Designing a minibinder against a Neisseriales LacI regulatory protein

Our target was a protein from Neisseriales annotated as a LacI regulatory protein, and the sequence used may represent just one domain of it.

Target sequence: MKSWQELLKAAIERSSIAKVAGELGYSRTTISLVNAGKYPGDTRHVERRIYELYSRIACPFTGNEISSQQCAERSSGSAPTSNPRALKHWSFCQQCPKRPEDKEQEQ

The starting design, a minibinder of 80 residues: SSSDEEAAELVTPEFIRTFAKAEAEEAAKHPKAKRALNMALDGKLSKKLIIKLVNAFALLHPDPKEAMRLFDEVLEEAES

Modelled complex:
Amino acid sequence: MKSWQELLKAAIERSSIAKVAGELGYSRTTISLVNAGKYPGDTRHVERRIYELYSRIACPFTGNEISSQQCAERSSGSAPTSNPRALKHWSFCQQCPKRPEDKEQEQ
Amino acid sequence: SSSDEEAAELVTPEFIRTFAKAEAEEAAKHPKAKRALNMALDGKLSKKLIIKLVNAFALLHPDPKEAMRLFDEVLEEAES
Repeated sequence: MKSWQELLKAAIERSSIAKVAGELGYSRTTISLVNAGKYPGDTRHVERRIYELYSRIACPFTGNEISSQQCAERSSGSAPTSNPRALKHWSFCQQCPKRPEDKEQEQ
Repeated sequence: SSSDEEAAELVTPEFIRTFAKAEAEEAAKHPKAKRALNMALDGKLSKKLIIKLVNAFALLHPDPKEAMRLFDEVLEEAES
């Protein structure tokens, strides 16, 4: 599994610090410091955002890689009963072990 | 405790100058941010306040209300 540091480094390599910062919703300075290991503040929110945008999941239903955000969107909505193919996919996601857990509010 | 000490070791005079230069354009858009950054350059902020200042600049885009609250805290603590 890739760490958030590896994901960040790869994203910057494909693009730039400025573009990656914009995608994550942080300043260029913040991302530059975090990437260099020189950020003295709390990085936990940046880490979560990096996983959210850049973590890739191999979807067992489609065989395609998707972002964790796309996986959550497909698995968390109402059942799409008007589209048999989409309903089949959604139903598969309800039992999928890769389904994100961070939306749960049992209590 | 130990992570607080590690953070403080990153806050050197060179870090402060480099950070201020990097954030100068953004700080110019926000009078409170500019004032707090100038206090850091003048040696008027503790390392803990500089860390709070760095966190405030990081939040300007994703949570501007919290960023402004943190800038206020830095200014109040430094000016008291």

The site on the target ran from Gly25 to His45. It included a loop with Tyr26 and Ser27, a helical stretch with Thr29, Thr30 and Leu33, a second loop from Gly37 to Asp42, and the helix bearing His45. Effects on binding were judged by computer, so every structure and outcome here is a prediction rather than a measurement.

At the start, the binder's Ala7, Leu10, Val11, Phe15, Ile51 and Val54 gathered around the target's Pro40. The binder's second helix lay against Thr29 and Leu33, its fourth helix met Thr30, Tyr39 and Asp42, and the loop that followed reached Tyr26 and Ser27. Each step introduced a mutation into the best design so far, which I will call the baseline.

Step 1. My reading of the prediction was that L10F weakened binding greatly. The binder's Leu10, in the first helix, had rested against the target's Lys38 and Pro40, and with phenylalanine the complex could no longer be placed reliably. Both side chains are hydrophobic, so I suspected shape: a flat, rigid ring may not settle where a branched chain did. Leucine stayed.

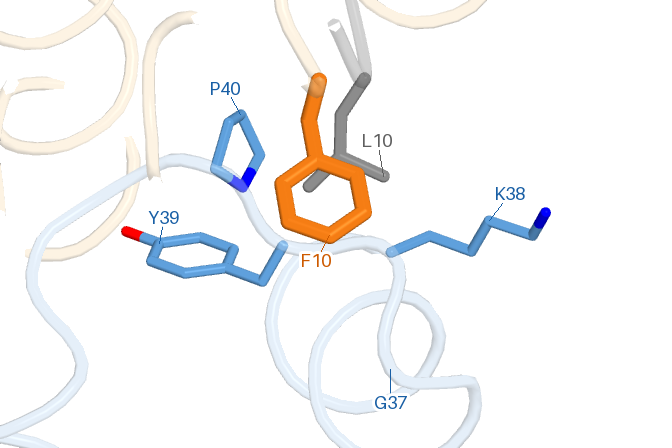
L10F beside the target's Lys38, Tyr39 and Pro40, with the old side chain in gray, the new one in orange and target residues in blue. Throughout, dashed lines are the polar contacts of just the one model drawn; the text counts only contacts that most of the models share.

Step 2. Versus the baseline, the N55F variant was predicted to be a far weaker binder. Asn55, in the binder's fourth helix, had hydrogen bonded to the target's Tyr39 and to the backbone of Asp42. The variant had no trustworthy binding arrangement. A phenyl ring cannot replace those bonds and adds bulk, either of which could account for the loss. The mutation was dropped.

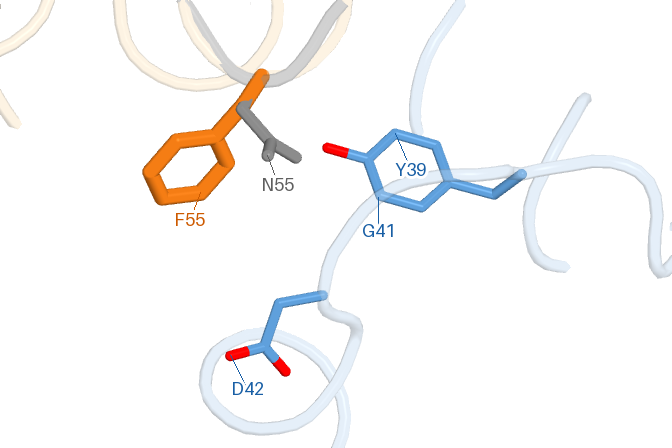
N55F near the target's Tyr39, Gly41 and Asp42, with the variant laid onto the earlier design's pose.

Step 3. L10G came out as a much worse binder in the prediction, and was discarded. Glycine removed the side chain that had covered the target's Lys38 and Pro40, and no dependable complex emerged. Taken with step 1, this suggested that the space needed filling, and with the right shape. Glycine may also have loosened the binder's helix.

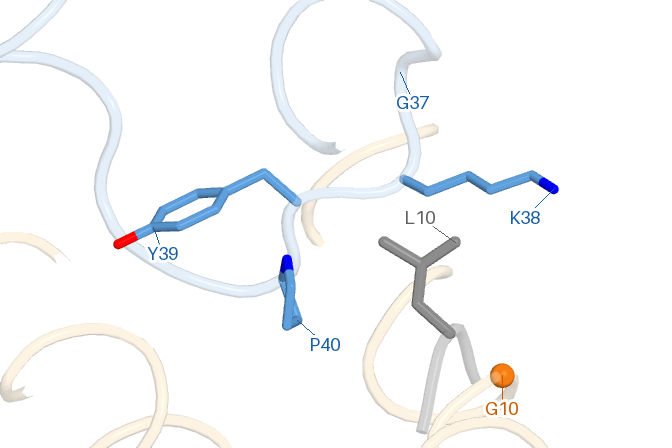
L10G alongside the target's Gly37, Lys38, Tyr39 and Pro40.

Step 4. In the model, V11W rendered the binder far less sticky toward the target. Val11, in the loop after the binder's first helix, had been one of the side chains pressed against the target's Pro40. With tryptophan, the binder's position became uncertain. The large indole plausibly overcrowded that cluster, and valine was retained.

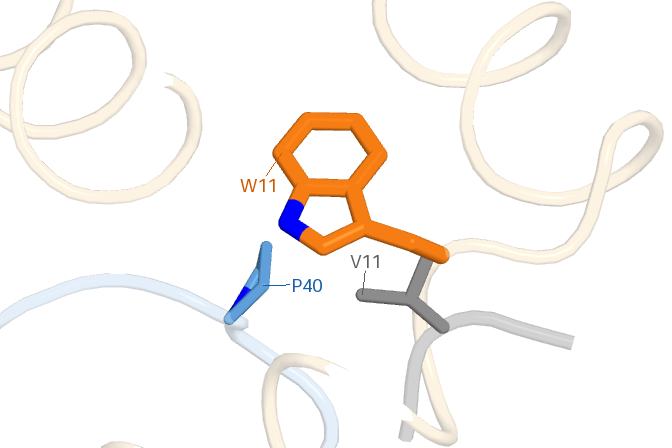
V11W next to the target's Pro40.

Step 5. My expectation from the calculation was that E23F left binding about unchanged. Glu23, in the binder's second helix, had touched the target's Thr29 and hydrogen bonded to it. Phenylalanine gave up the bond but lay against both Thr29 and Ser27. Elsewhere, the binder's Asn55 gained contact with Gly41 and its Leu59 with His45, while its Phe19 lost Thr29 and Leu33 and its His61 lost Ser27. The gains and losses may have cancelled, and the baseline kept glutamate.

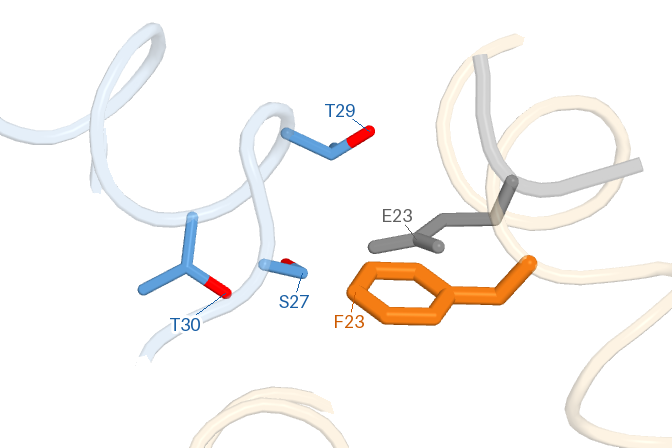
E23F with the target's Ser27, Thr29 and Thr30.

Step 6. Set against the baseline, V11M was computed to be much the weaker binder. Valine's contact with the target's Pro40 again gave way to a complex too uncertain to interpret. Methionine is slimmer and more flexible than tryptophan, but both reach farther than valine. I inferred that the position had room only for something compact, and Val11 remained.

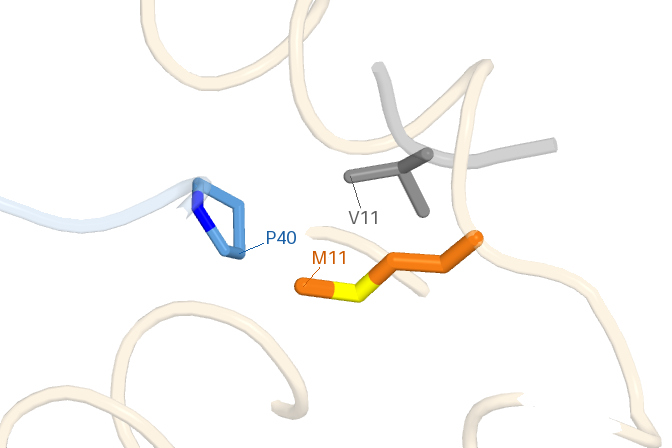
V11M beside the target's Pro40.

Step 7. A7G gave a better predicted binder and became the baseline. Ala7, in the binder's first helix, had leaned on the target's Pro40, whereas glycine only grazed it. The binder's Asn55 now met Gly41 and its Leu59 met His45, although its His61 eased away from Ser27. Removing a methyl group may have let the binder seat itself more comfortably. Those same shifts had appeared in step 5 without a net benefit, however, so they were not a full explanation.

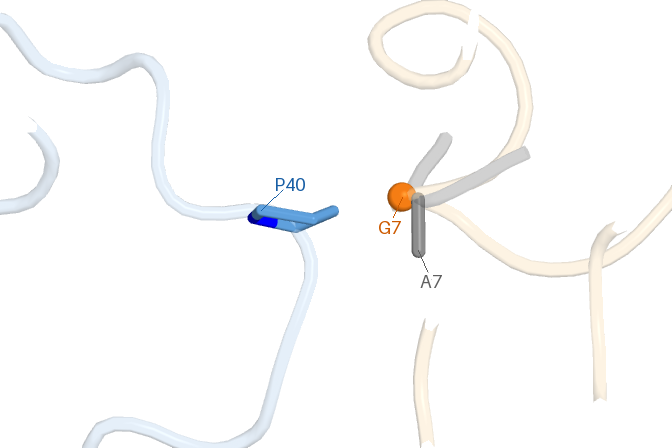
A7G and the target's Pro40.

Step 8. S2N made the binder no more or less sticky, as far as the model could tell. Ser2, near the binder's amino terminus, had no stable contact with the target. Asparagine reached the backbone of Tyr39 with a hydrogen bond, while the binder's Asn55 lost its contact with Gly41. A bond from a probably mobile tail may be worth little, since it competes with water and restricts motion. Serine was kept.

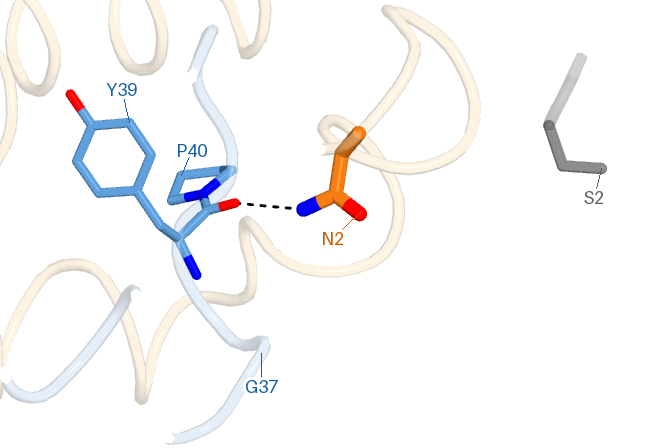
S2N near the target's Gly37, Tyr39 and Pro40, with the old binder laid onto the new pose.

Step 9. I took from the prediction that L10F, now on the Gly7 baseline, weakened binding sharply. This time the contacts could be read: the binder's leucine had touched the target's Lys38 and Pro40, but phenylalanine held only Pro40. Whatever room glycine had opened nearby, it did not seem to accommodate the ring. The mutation was rejected again.

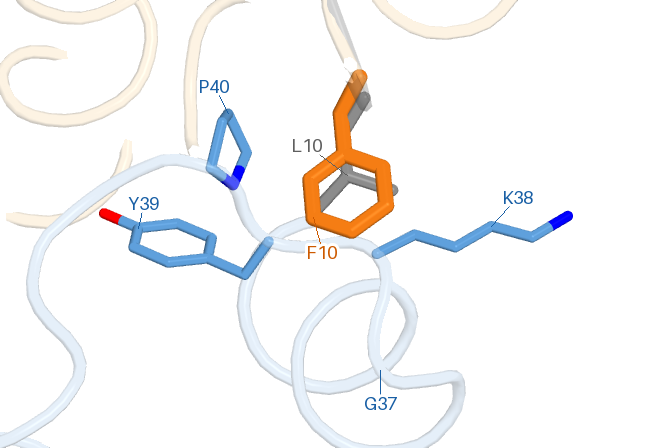
L10F on the Gly7 baseline, with the target's Gly37, Lys38, Tyr39 and Pro40.

Step 10. Compared with the baseline, A58G was expected to bind far more weakly. Ala58, in the binder's fourth helix, had nestled against the target's Thr30 and Tyr39, while glycine merely brushed those residues and Tyr26. This was the same chemical change as in step 7, but here the methyl group apparently filled a useful space, and it may have steadied the helix too. Alanine stayed.

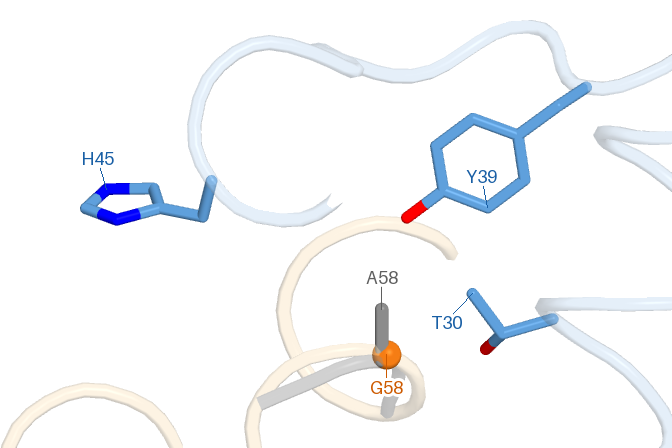
A58G among the target's Thr30, Tyr39 and His45.

Step 11. N55D yielded a better binder by prediction, and was carried forward. Like the asparagine before it, the binder's aspartate hydrogen bonded to the target's Tyr39 and Asp42 backbone and lay against Gly41. The contacts alone therefore did not explain the gain. One possibility was that a charged carboxylate, nearly the same size as the amide, accepted hydrogen bonds more strongly. That would also fit the loss seen with phenylalanine, which offered no such bonds.

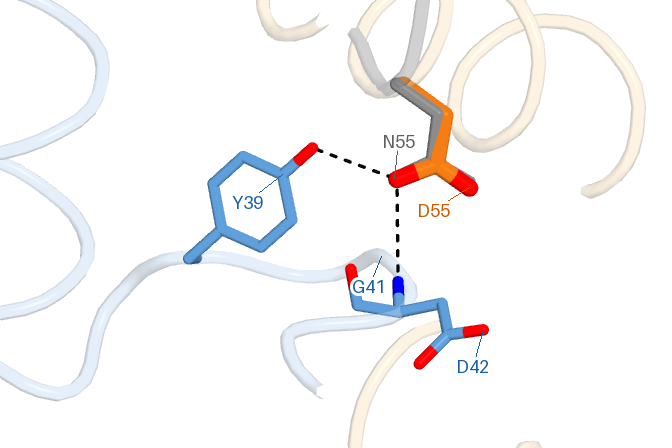
N55D facing the target's Tyr39, Gly41 and Asp42.

Step 12. With A56G, the binder's modelled grip on the target was about the same. Position 56 lay in the fourth helix, right beside Asp55, yet neither alanine nor glycine made lasting contact with the target. This tolerance hinted that the cost at position 58 had come mainly from lost packing. With nothing gained, Ala56 was retained.

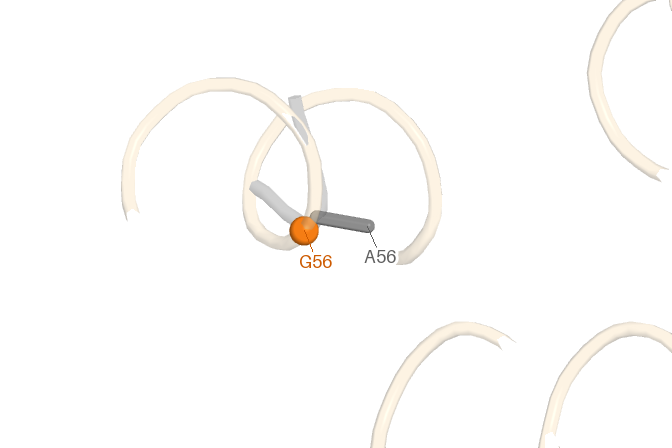
A56G, with no target residue close enough to be drawn.

Step 13. My reading of the model was that H61R strengthened binding. His61, in the loop after the binder's fourth helix, had only skimmed the target's Gly25, Tyr26 and Ser27. Arginine made firm contact with Tyr26 and Ser27. Its long side chain and flat, charged tip are well suited to lying along aromatic and polar surfaces, so the extra reach probably helped. Arg61 joined Gly7 and Asp55 in the baseline.

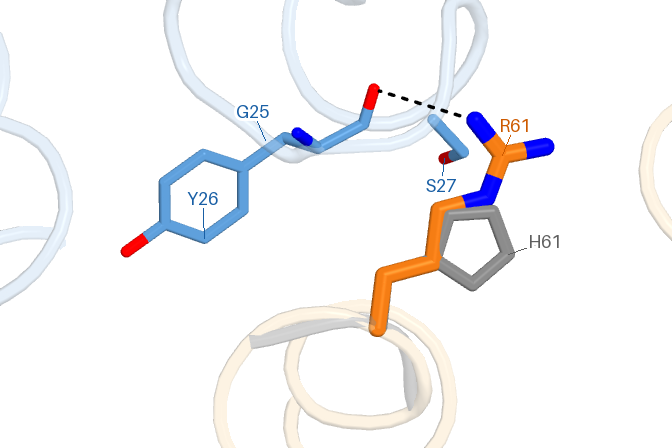
H61R by the target's Gly25, Tyr26 and Ser27.

Step 14. Versus that baseline, R61V was predicted to be the weaker binder. The binder's arginine had rested on the target's Tyr26 and Ser27, but valine lost Tyr26 and only glanced against Gly25 and Ser27. Both valine and histidine thus seemed too short for this spot, although charge could also have mattered. Arginine remained.

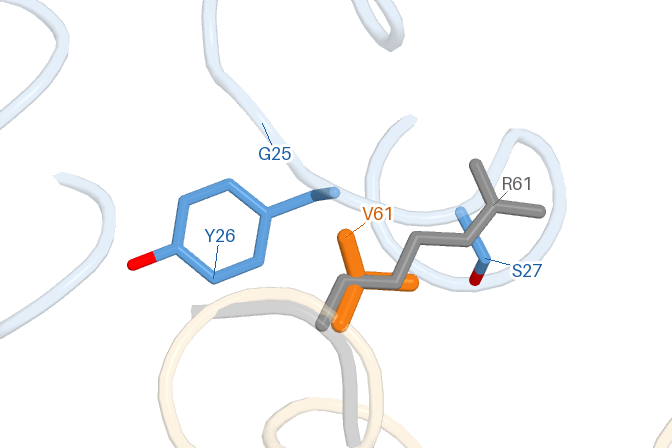
R61V by the target's Gly25, Tyr26 and Ser27.

Step 15. S2N, tried on the updated baseline, was computed to be a neutral change. Neither serine nor asparagine at the binder's tip engaged the target consistently. The hydrogen bond to the target's Tyr39 from step 8 did not return, which suggested that it had been incidental. The baseline stood.

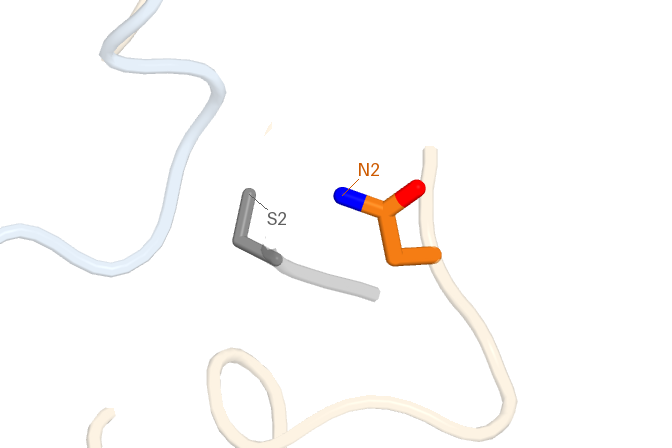
S2N, with the old binder laid onto the new pose and no target residue near enough to be drawn.

Step 16. L10W left the binder much less sticky in the prediction. Tryptophan preserved leucine's contacts with the target's Lys38 and Pro40, and even added a hydrogen bond to the Lys38 backbone. Across the interface, though, the binder's Arg61 lost Ser27. The bulky ring may have nudged the whole binder out of its best fit, at a cost that a new bond could not repay. Leucine was kept.

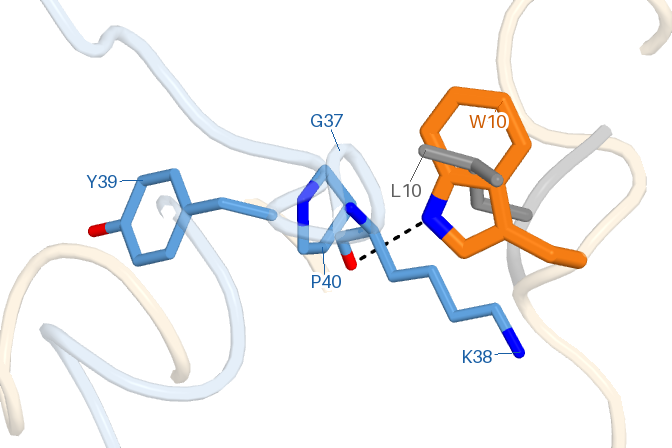
L10W with the target's Gly37, Lys38, Tyr39 and Pro40.

Step 17. My conclusion from the calculation was that S3N left binding essentially unchanged. Position 3 lay in the binder's amino-terminal tail and had no persistent contact with the target as either serine or asparagine. Exchanging small polar residues there would be expected to do little, and the mutation was not adopted.

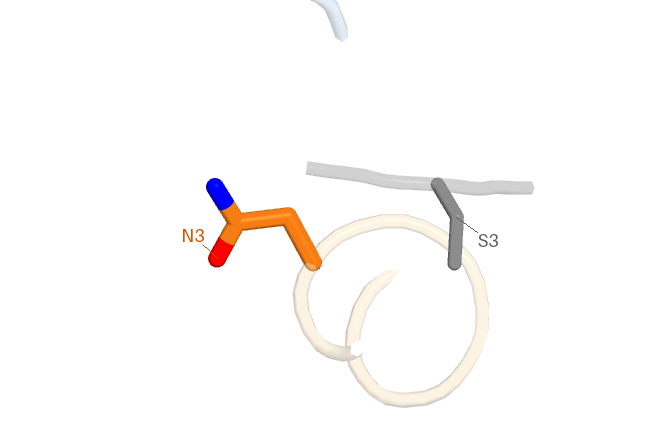
S3N, with the old binder laid onto the new pose and no target residue within drawing range.

The best design overall was the one reached at step 13, carrying A7G/N55D/H61R. It was predicted to bind far better than the starting design, and its interface was modelled with confidence.

Final sequence: SSSDEEGAELVTPEFIRTFAKAEAEEAAKHPKAKRALNMALDGKLSKKLIIKLVDAFALLRPDPKEAMRLFDEVLEEAES

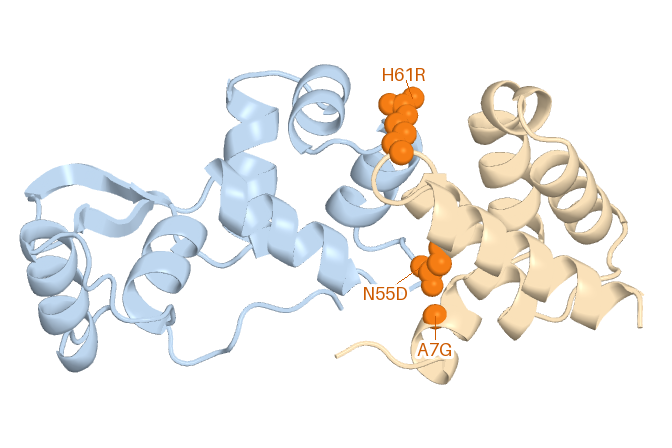
The whole final complex, with the target in pale blue, the binder in pale orange and the positions of A7G/N55D/H61R marked by orange spheres.

So what did this target want from a binder? The predictions favored a closely fitted hydrophobic cluster around the target's Pro40, formed by the binder's Leu10, Val11, Phe15, Ile51 and Val54, with glycine leaving room at position 7. They favored aspartate at binder position 55 to hydrogen bond with the target's Tyr39 and Asp42 backbone, alanine at 58 against Thr30 and Tyr39, and a long arginine at 61 to reach Tyr26 and Ser27.

The remaining contacts came from the binder's Phe15, Phe19, Ala22 and Glu23 along Thr29 and Leu33, its Leu59 on His45 and its Pro62 on Tyr26. Of these positions only 23 was varied, and it tolerated phenylalanine. The mutations tried at binder positions 2, 3 and 56 made little difference.

The predictions argued against larger side chains at binder positions 10 and 11, glycine at 10 or 58, phenylalanine at 55 and a short side chain at 61. An added hydrogen bond did not in itself improve predicted binding, and a good fit appeared to count for more.